# Side-chain recognition at the surface of an SCP2 domain

A binder that covers exposed hydrocarbon must also accommodate the polar groups around it, which give up water at a cost. The target here, an SCP2 domain-containing protein from Planctomycetota, posed this problem with a largely helical patch of phenylalanine, methionine and leucine set among lysines and amides.

Target sequence: MAYIRMNERPEIPDYITHTEYFNHLLKDRVNNSPISKIPNLSAIIQFEITDRGKGIWYVVVENGFVTEVTKEMLEKPTCVFILDSDTFLSILRREITPQKAFFKGKVTIKGNMLLALKMNILVEYM

Starting minibinder, 66 residues: MDLPEFARRALEELGARARREPMTFEQTAAEAEDIRAQMLDLAKPGEVRGVHRLTDRFIAEVEAAQ

In silico complex, binder last:
């Protein structure tokens, strides 16, 4: 392939909530197409959204594919992101990087910091 | 946590991965340089020397261990 603006996920609608994102937009992409191939990532990523229908979602990535999105607790997440809904949606829309949001105090990150540094790439495919 | 501590923890995770997986020194050093670049993009002026020192120390330690 010579021309490479492929691999961009669908645009995130202005009206979407984080709940609709996890439960529909992201979940509907499970097992249908690769949404992350680089780096060939395998991880369990926990997102805790602190407001506006708060909750915890787990995103399982295997070899660059999101293979599961669930609210059912999974043990030993590789990395945990804790943030409010507006910050989460801003990151999804590429308005701020996960790293910058963290250093501005808008995200708490626990777990594997090497993985945390790769989330900017993964979010572009989620 | 602050940026130097974040960098330290990321390098520690890289070192742990390099011990578990067949990684060459060159591969490990390249990952460390990527960490350095991302940290320098975000660093305040007073954090820059610390990022370099942590990264240089890590790479030297990995080189010495092969």
């Amino acid at each position: 392939m010579a021309y490479i603006r492929m691999n961009e996920r669908p645009e995130i609608p202005d009206y979407i909530t984080h709940t609709e994102y996890f439960n529909h937009l992201l979940k509907d992409r499970v097992n249908n197409s690769p949404i992350s191939k680089i780096p060939n990532l395998s991880a369990i990523i926990q997102f805790e959204i602190t407001d506006r229908g708060k909750g915890i979602w787990y995103v399982v990535v295997e070899n660059g594919f999101v293979t599961e999105v669930t609210k059912e607790m999974l043990e030993k997440p590789t990395c945990v992101f804790i943030l409010d809904s507006d910050t989460f949606l801003s990151i999804l829309r590429r308005e701020i990087t996960p790293q910058k949001a963290f250093f501005k105090g808008k995200v708490t990150i626990k777990g594997n910091m090497l993985l945390a540094l790769k989330m900017n790439i993964l979010v572009e495919y989620m | 946590m602050d940026l130097p501590e974040f960098a330290r923890r990321a390098l520690e995770e890289l070192g742990a991965r390099a011990r578990r997986e067949p990684m060459t020194f060159e591969q490990t050093a390249a990952e460390a340089e990527d960490i350095r670049a991302q940290m320098l993009d975000l660093a305040k002026p007073g954090e820059v020397r610390g990022v370099h020192r942590l990264t240089d120390r890590f790479i030297a330690e990995v080189e010495a261990a092969q």

All structures, and every gain, loss or lack of change described, were computed rather than measured. Each candidate carried mutations in the binder and was compared with its parent, the best design so far, called the reference.

## Valine in place of Leu3, leucine in place of Glu21

Leu3, in the binder's first helix, rested against target Phe103, while loop residue Glu21 had no steady partner. The pair was computed to be neutral and was not kept. Val3 still reached Phe103, suggesting that a shorter side chain sufficed, and Leu21 made no lasting contact.

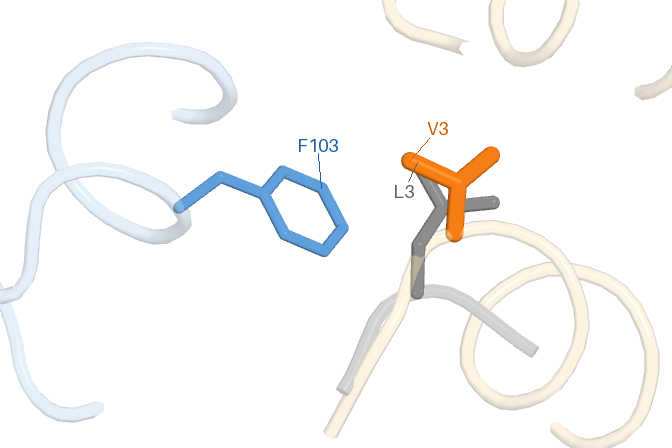
Valine in place of Leu3 beside target Phe103, with the old side chain gray, the new one orange and the target blue. Only one of the repeated predictions is pictured each time, with dashes for its possible hydrogen bonds; the text counts only contacts that most of the models share.

## Tryptophan in place of Leu42

Leu42, in the second helix, lay against target Gln99, Lys100 and Phe103. The modelled interface deteriorated sharply. The candidate could not be placed reliably, so its contacts were unknown, but the indole may have been too bulky.

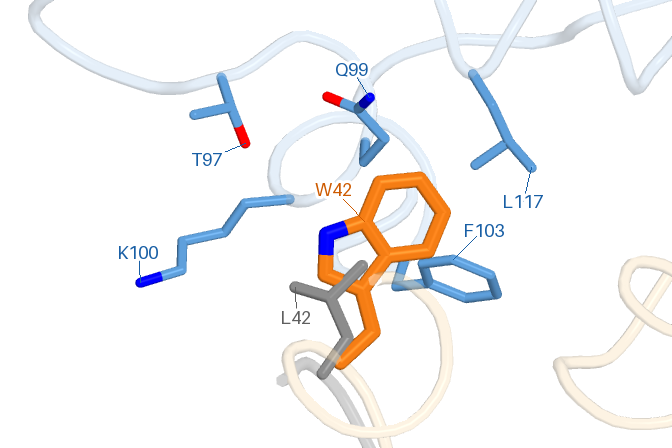
Tryptophan in place of Leu42, overlaid on the reference pose near target Gln99, Lys100 and Phe103.

## Glutamine in place of Leu42

This mutation exchanged the same leucine for a polar residue of similar size. It was predicted to impair binding, and the pose was uncertain. Together, the two replacements suggested a need for both moderate size and nonpolar character. Leu42 stayed.

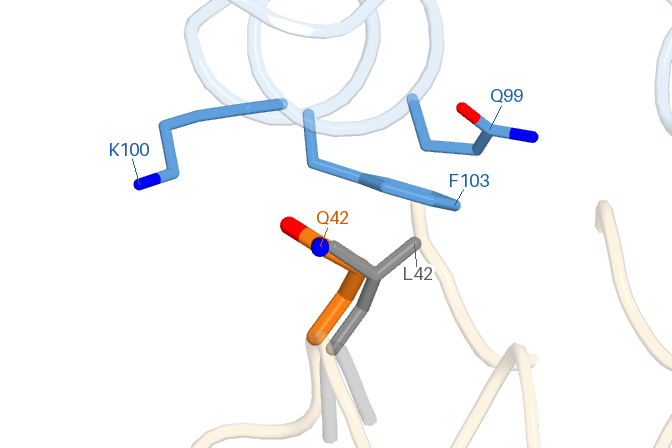
Glutamine in place of Leu42, with target Gln99, Lys100 and Phe103.

## Tyrosine in place of Phe6

From the first helix, Phe6 nestled among target Phe102, Phe103, Met113 and Leu117. Tyrosine was computed to be strongly unfavorable. No dependable pose emerged, but burying a hydroxyl among these nonpolar groups would probably cost hydration without supplying a hydrogen bond.

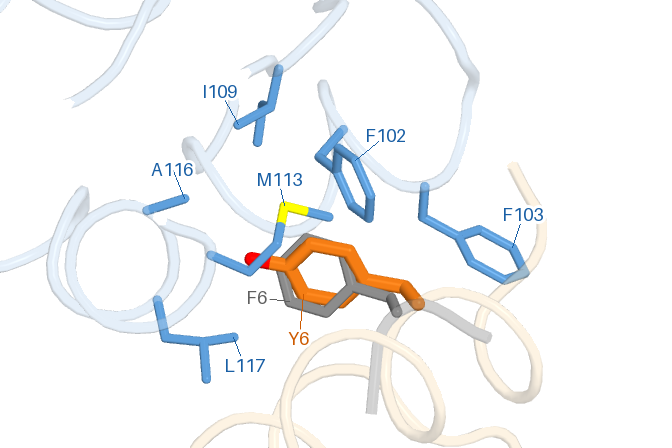
Tyrosine in place of Phe6, with target Phe102, Phe103, Met113 and Leu117.

## Proline in place of Leu3, methionine in place of Phe6

Both original residues touched target Phe103, and Phe6 also met its hydrophobic neighbors. The candidate underperformed in silico, with no clear binding geometry. Loss of aromatic packing or proline's constraint on the backbone could have been responsible.

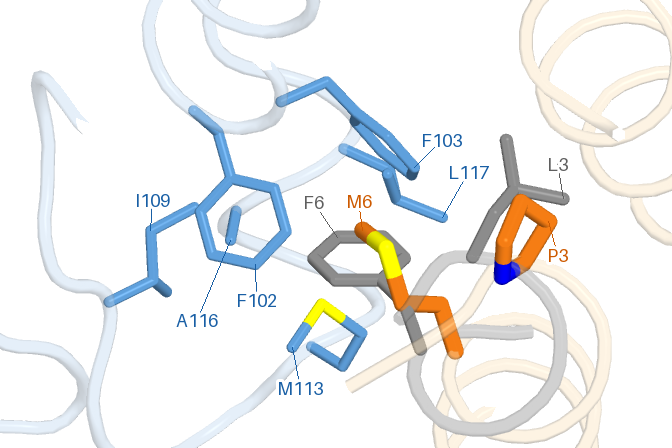
Proline in place of Leu3 and methionine in place of Phe6, with target Phe102, Phe103, Met113 and Leu117.

## Methionine in place of Ala10, leucine in place of Ile35

Ala10, in the first helix, met target Met113, and Ile35, in the second, met target Leu114 and Leu117. The pair was expected to hurt greatly. The new contacts were unresolved, but added bulk at position 10 or shifted branching at 35 might have spoiled a close fit.

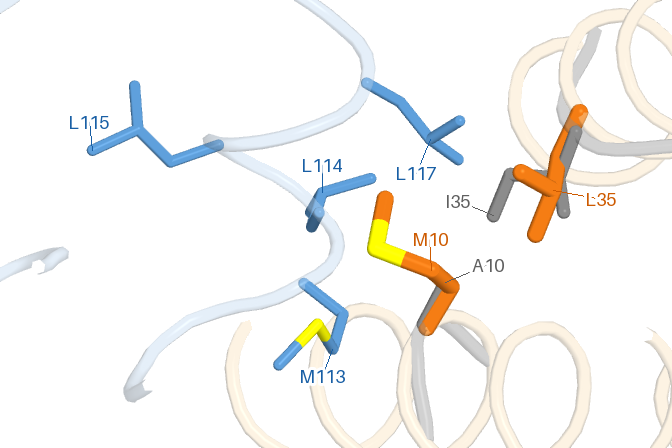
Methionine in place of Ala10 and leucine in place of Ile35, overlaid on the reference pose near target Met113, Leu114 and Leu117.

## Tryptophan in place of Phe6, proline in place of Arg17

Phe6 occupied the hydrophobic cluster, while Arg17, farther along the same helix, grazed target Leu114. These mutations were predicted to impair binding severely, and no trustworthy pose resulted. Tryptophan may have crowded the cluster, or proline, lacking a backbone NH, may have disrupted the helix.

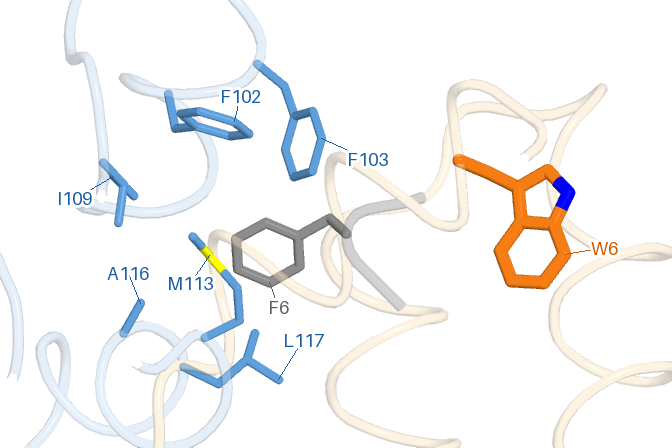
Tryptophan in place of Phe6, overlaid on the reference pose near target Phe102, Phe103, Met113 and Leu117.

## Threonine in place of Asp2, valine in place of Leu3

Asp2, in the N-terminal loop, brushed target Phe103, against which Leu3 rested. The modelled interface improved greatly, and this candidate became the reference. Thr2 and Val3 made much the same contacts, while binder Met1 left target Met113. The contacts did not explain the gain, and neither mutation was tested alone.

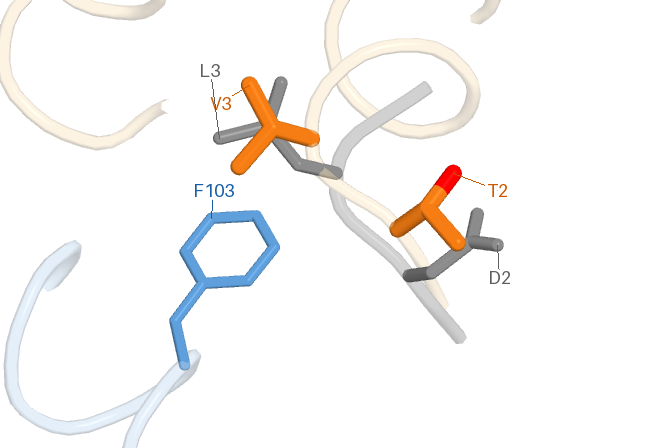
Threonine in place of Asp2 and valine in place of Leu3, beside target Phe103.

## Leucine in place of Val3, threonine in place of Glu31

Val3 touched target Phe103, and Glu31, in the second helix, formed a salt bridge with target Lys118. The candidate underperformed badly in silico and had no reliable pose. Removing the charge pair was a plausible cause, although restoring leucine could also have mattered.

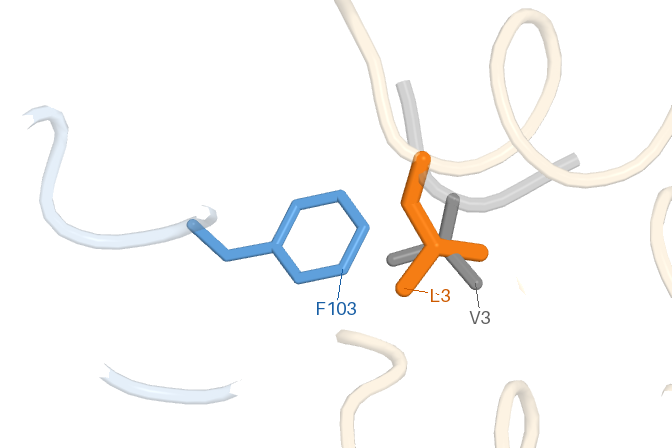
Leucine in place of Val3, beside target Phe103.

## Phenylalanine in place of Met1, tryptophan in place of Met39

Terminal Met1 now leaned on target Phe102, and Met39, in the second helix, on target Leu117. The combination was computed to be highly unfavorable, leaving the geometry in doubt. Rigid rings may have failed to fit where flexible methionines could adapt.

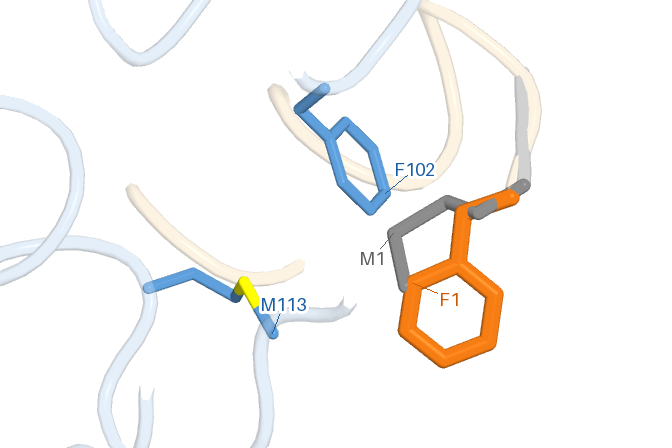
Phenylalanine in place of Met1, overlaid on the reference pose near target Phe102 and Met113.

## Glutamine in place of Arg9, glutamate in place of Arg17

In the first helix, Arg9 touched target Met113 and hydrogen-bonded to the backbone of target Gly111. Arg17 held its positive charge near target Lys118. The pair was predicted to improve binding and was carried forward.

Gln9 kept the Met113 contact without the hydrogen bond, and Glu17 formed a salt bridge with Lys118. Turning repulsion into attraction was a likely contributor, though its share could not be separated from glutamine's.

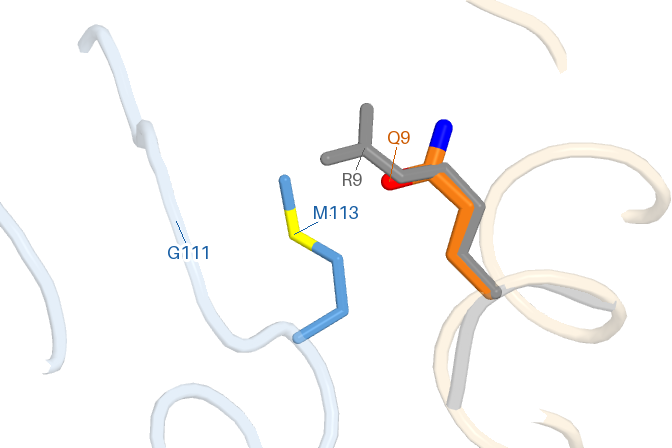
Glutamine in place of Arg9, with target Gly111 and Met113.

## Methionine in place of Thr2, isoleucine in place of Met39

Thr2 only skimmed target Phe103, whereas Met39 sat against target Leu117. The modelled interface deteriorated markedly, and its contacts could not be assigned. Shorter, branched isoleucine may have fitted poorly against Leu117, or losing threonine may have unsettled the start of the first helix.

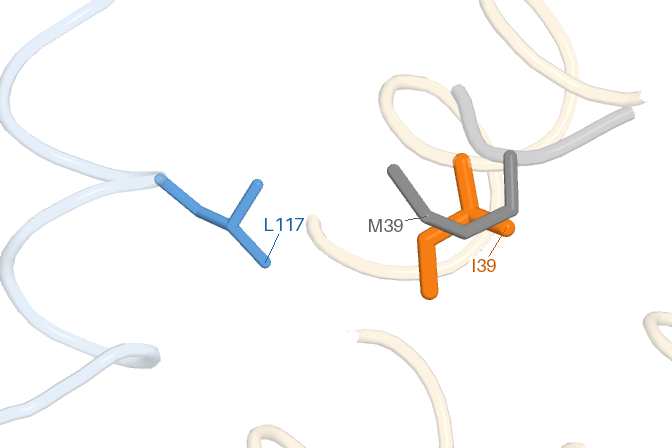
Isoleucine in place of Met39, beside target Leu117.

## Aspartate in place of Glu13

Glu13, in the first helix, lay against target Asn112 and Leu114, hydrogen-bonding to the former. Predicted binding was essentially unchanged, and glutamate stayed. Asp13 touched Asn112 and bonded to the backbone of target Met113, so one polar interaction apparently replaced another.

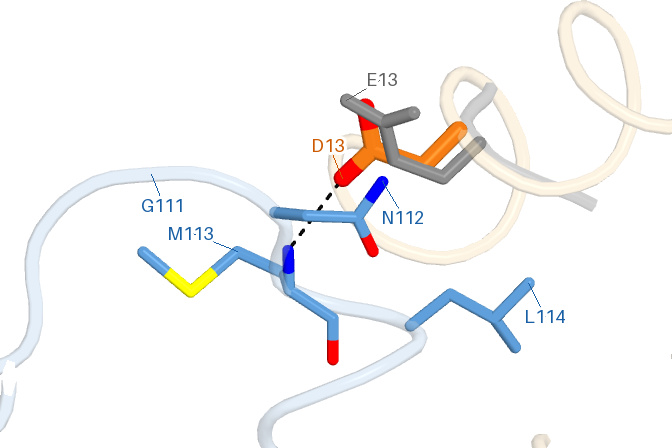
Aspartate in place of Glu13, with target Asn112, Met113 and Leu114.

## Methionine in place of Gln9, alanine in place of Glu31

Gln9 contacted target Met113, while in this reference Glu31 only grazed target Leu114 and Lys118. The mutations were expected to hurt substantially. Met9 still met Met113, but Ala31 had no steady partner. Both candidates lacking Glu31 had thus fared poorly, hinting that its charge mattered, although each carried a second mutation.

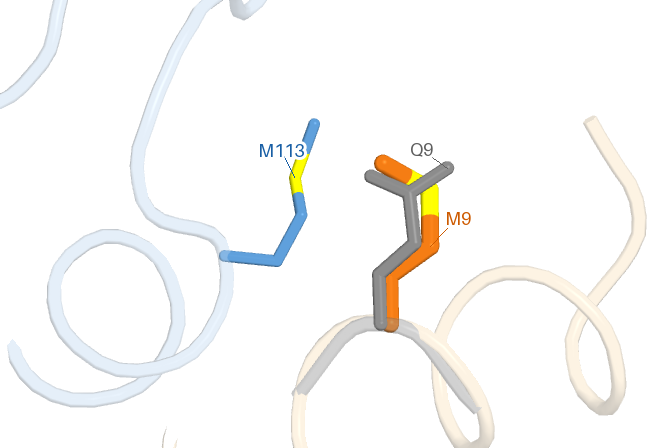
Methionine in place of Gln9, beside target Met113.

## Leucine in place of Glu21

Glu21, in the loop between the helices, made no persistent target contact. This candidate outperformed the reference in silico and replaced it. Leu21 lightly touched target Asn40, too little to explain the gain. The mutation had been neutral when paired with valine in place of Leu3, so its benefit may have depended on the surrounding sequence.

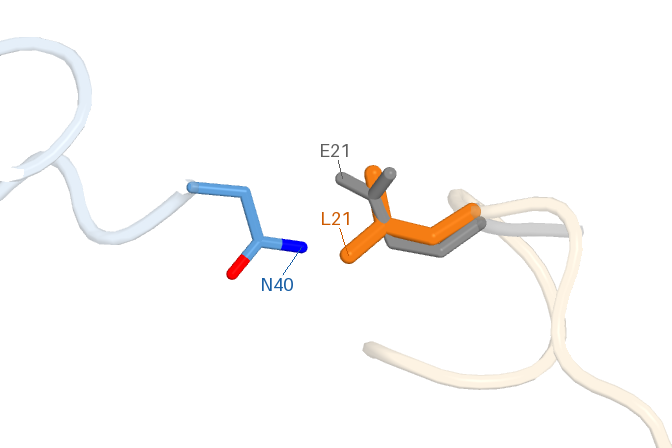
Leucine in place of Glu21, beside target Asn40.

## Glutamate in place of Leu21, methionine in place of Gln38

Leu21 brushed target Asn40, while Gln38, in the second helix, hydrogen-bonded to target Gln99 and touched target Leu117. The modelled interface held about level, and the reference stood. Glu21 had no steady contact, and Met38 kept only Leu117. Nonpolar packing may have offset both the lost hydrogen bond and the reversion.

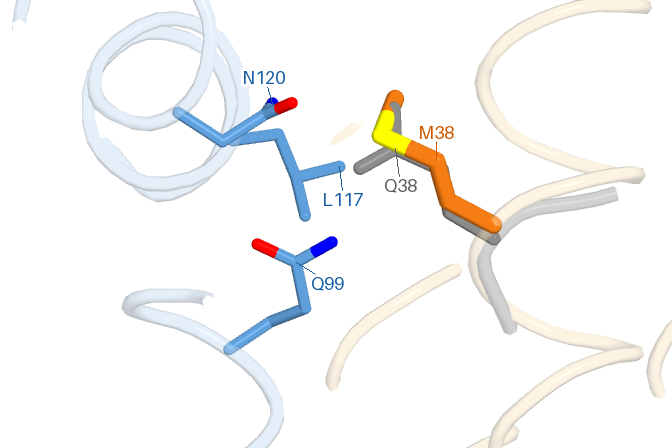
Methionine in place of Gln38, with target Gln99, Leu117 and Asn120.

## Leucine in place of Glu13

Glu13 combined a hydrogen bond to target Asn112 with packing against that residue and target Leu114. Leucine was computed to be strongly unfavorable. It retained the packing but lost the bond, and binder Ala10 parted from target Met113. Since aspartate had been tolerated, this position probably needed a hydrogen-bond acceptor or a negative charge.

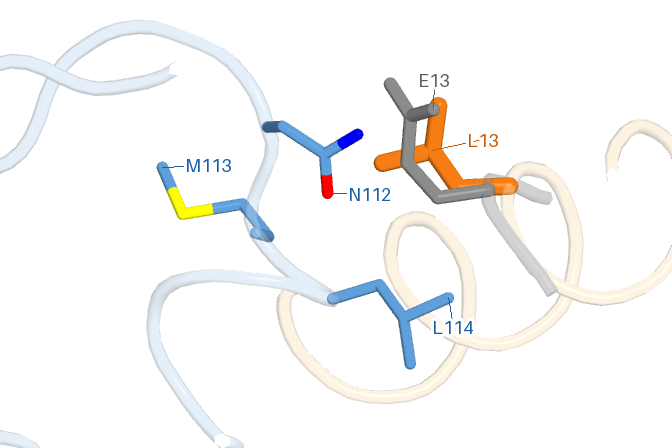
Leucine in place of Glu13, with target Asn112, Met113 and Leu114.

## The final design and the target's preferences

The best design carried threonine in place of Asp2, valine in place of Leu3, glutamine in place of Arg9, glutamate in place of Arg17 and leucine in place of Glu21. It far outperformed the start in silico, and its interface was predicted with confidence.

Final sequence: MTVPEFARQALEELGAEARRLPMTFEQTAAEAEDIRAQMLDLAKPGEVRGVHRLTDRFIAEVEAAQ

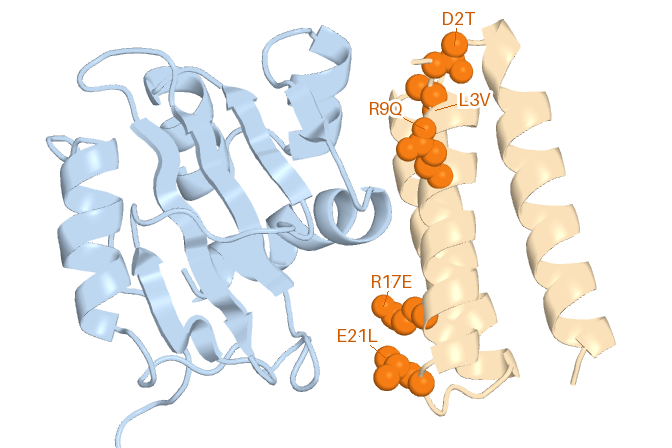
The final complex, with the target pale blue, the binder pale orange and side chains that differ from the start as orange spheres.

The predictions favored a closely fitted nonpolar center, with binder Phe6 among target Phe102, Phe103, Met113 and Leu117, and binder Leu42 beside target Phe103. The binder's small Ala10, branched Val3 and Ile35, and flexible Met1 and Met39 extended that surface, although these were varied only in paired mutations.

At the rim, they favored a carboxylate at binder position 13 near target Asn112 and, on evidence from paired mutations, acidic residues at 17 and 31 facing target Lys118. Binder position 38 appeared more permissive. The predictions argued against extra bulk or polar groups in the center, proline within the first helix, positive charge beside Lys118, and hydrocarbon in place of the hydrogen-bonding group at position 13.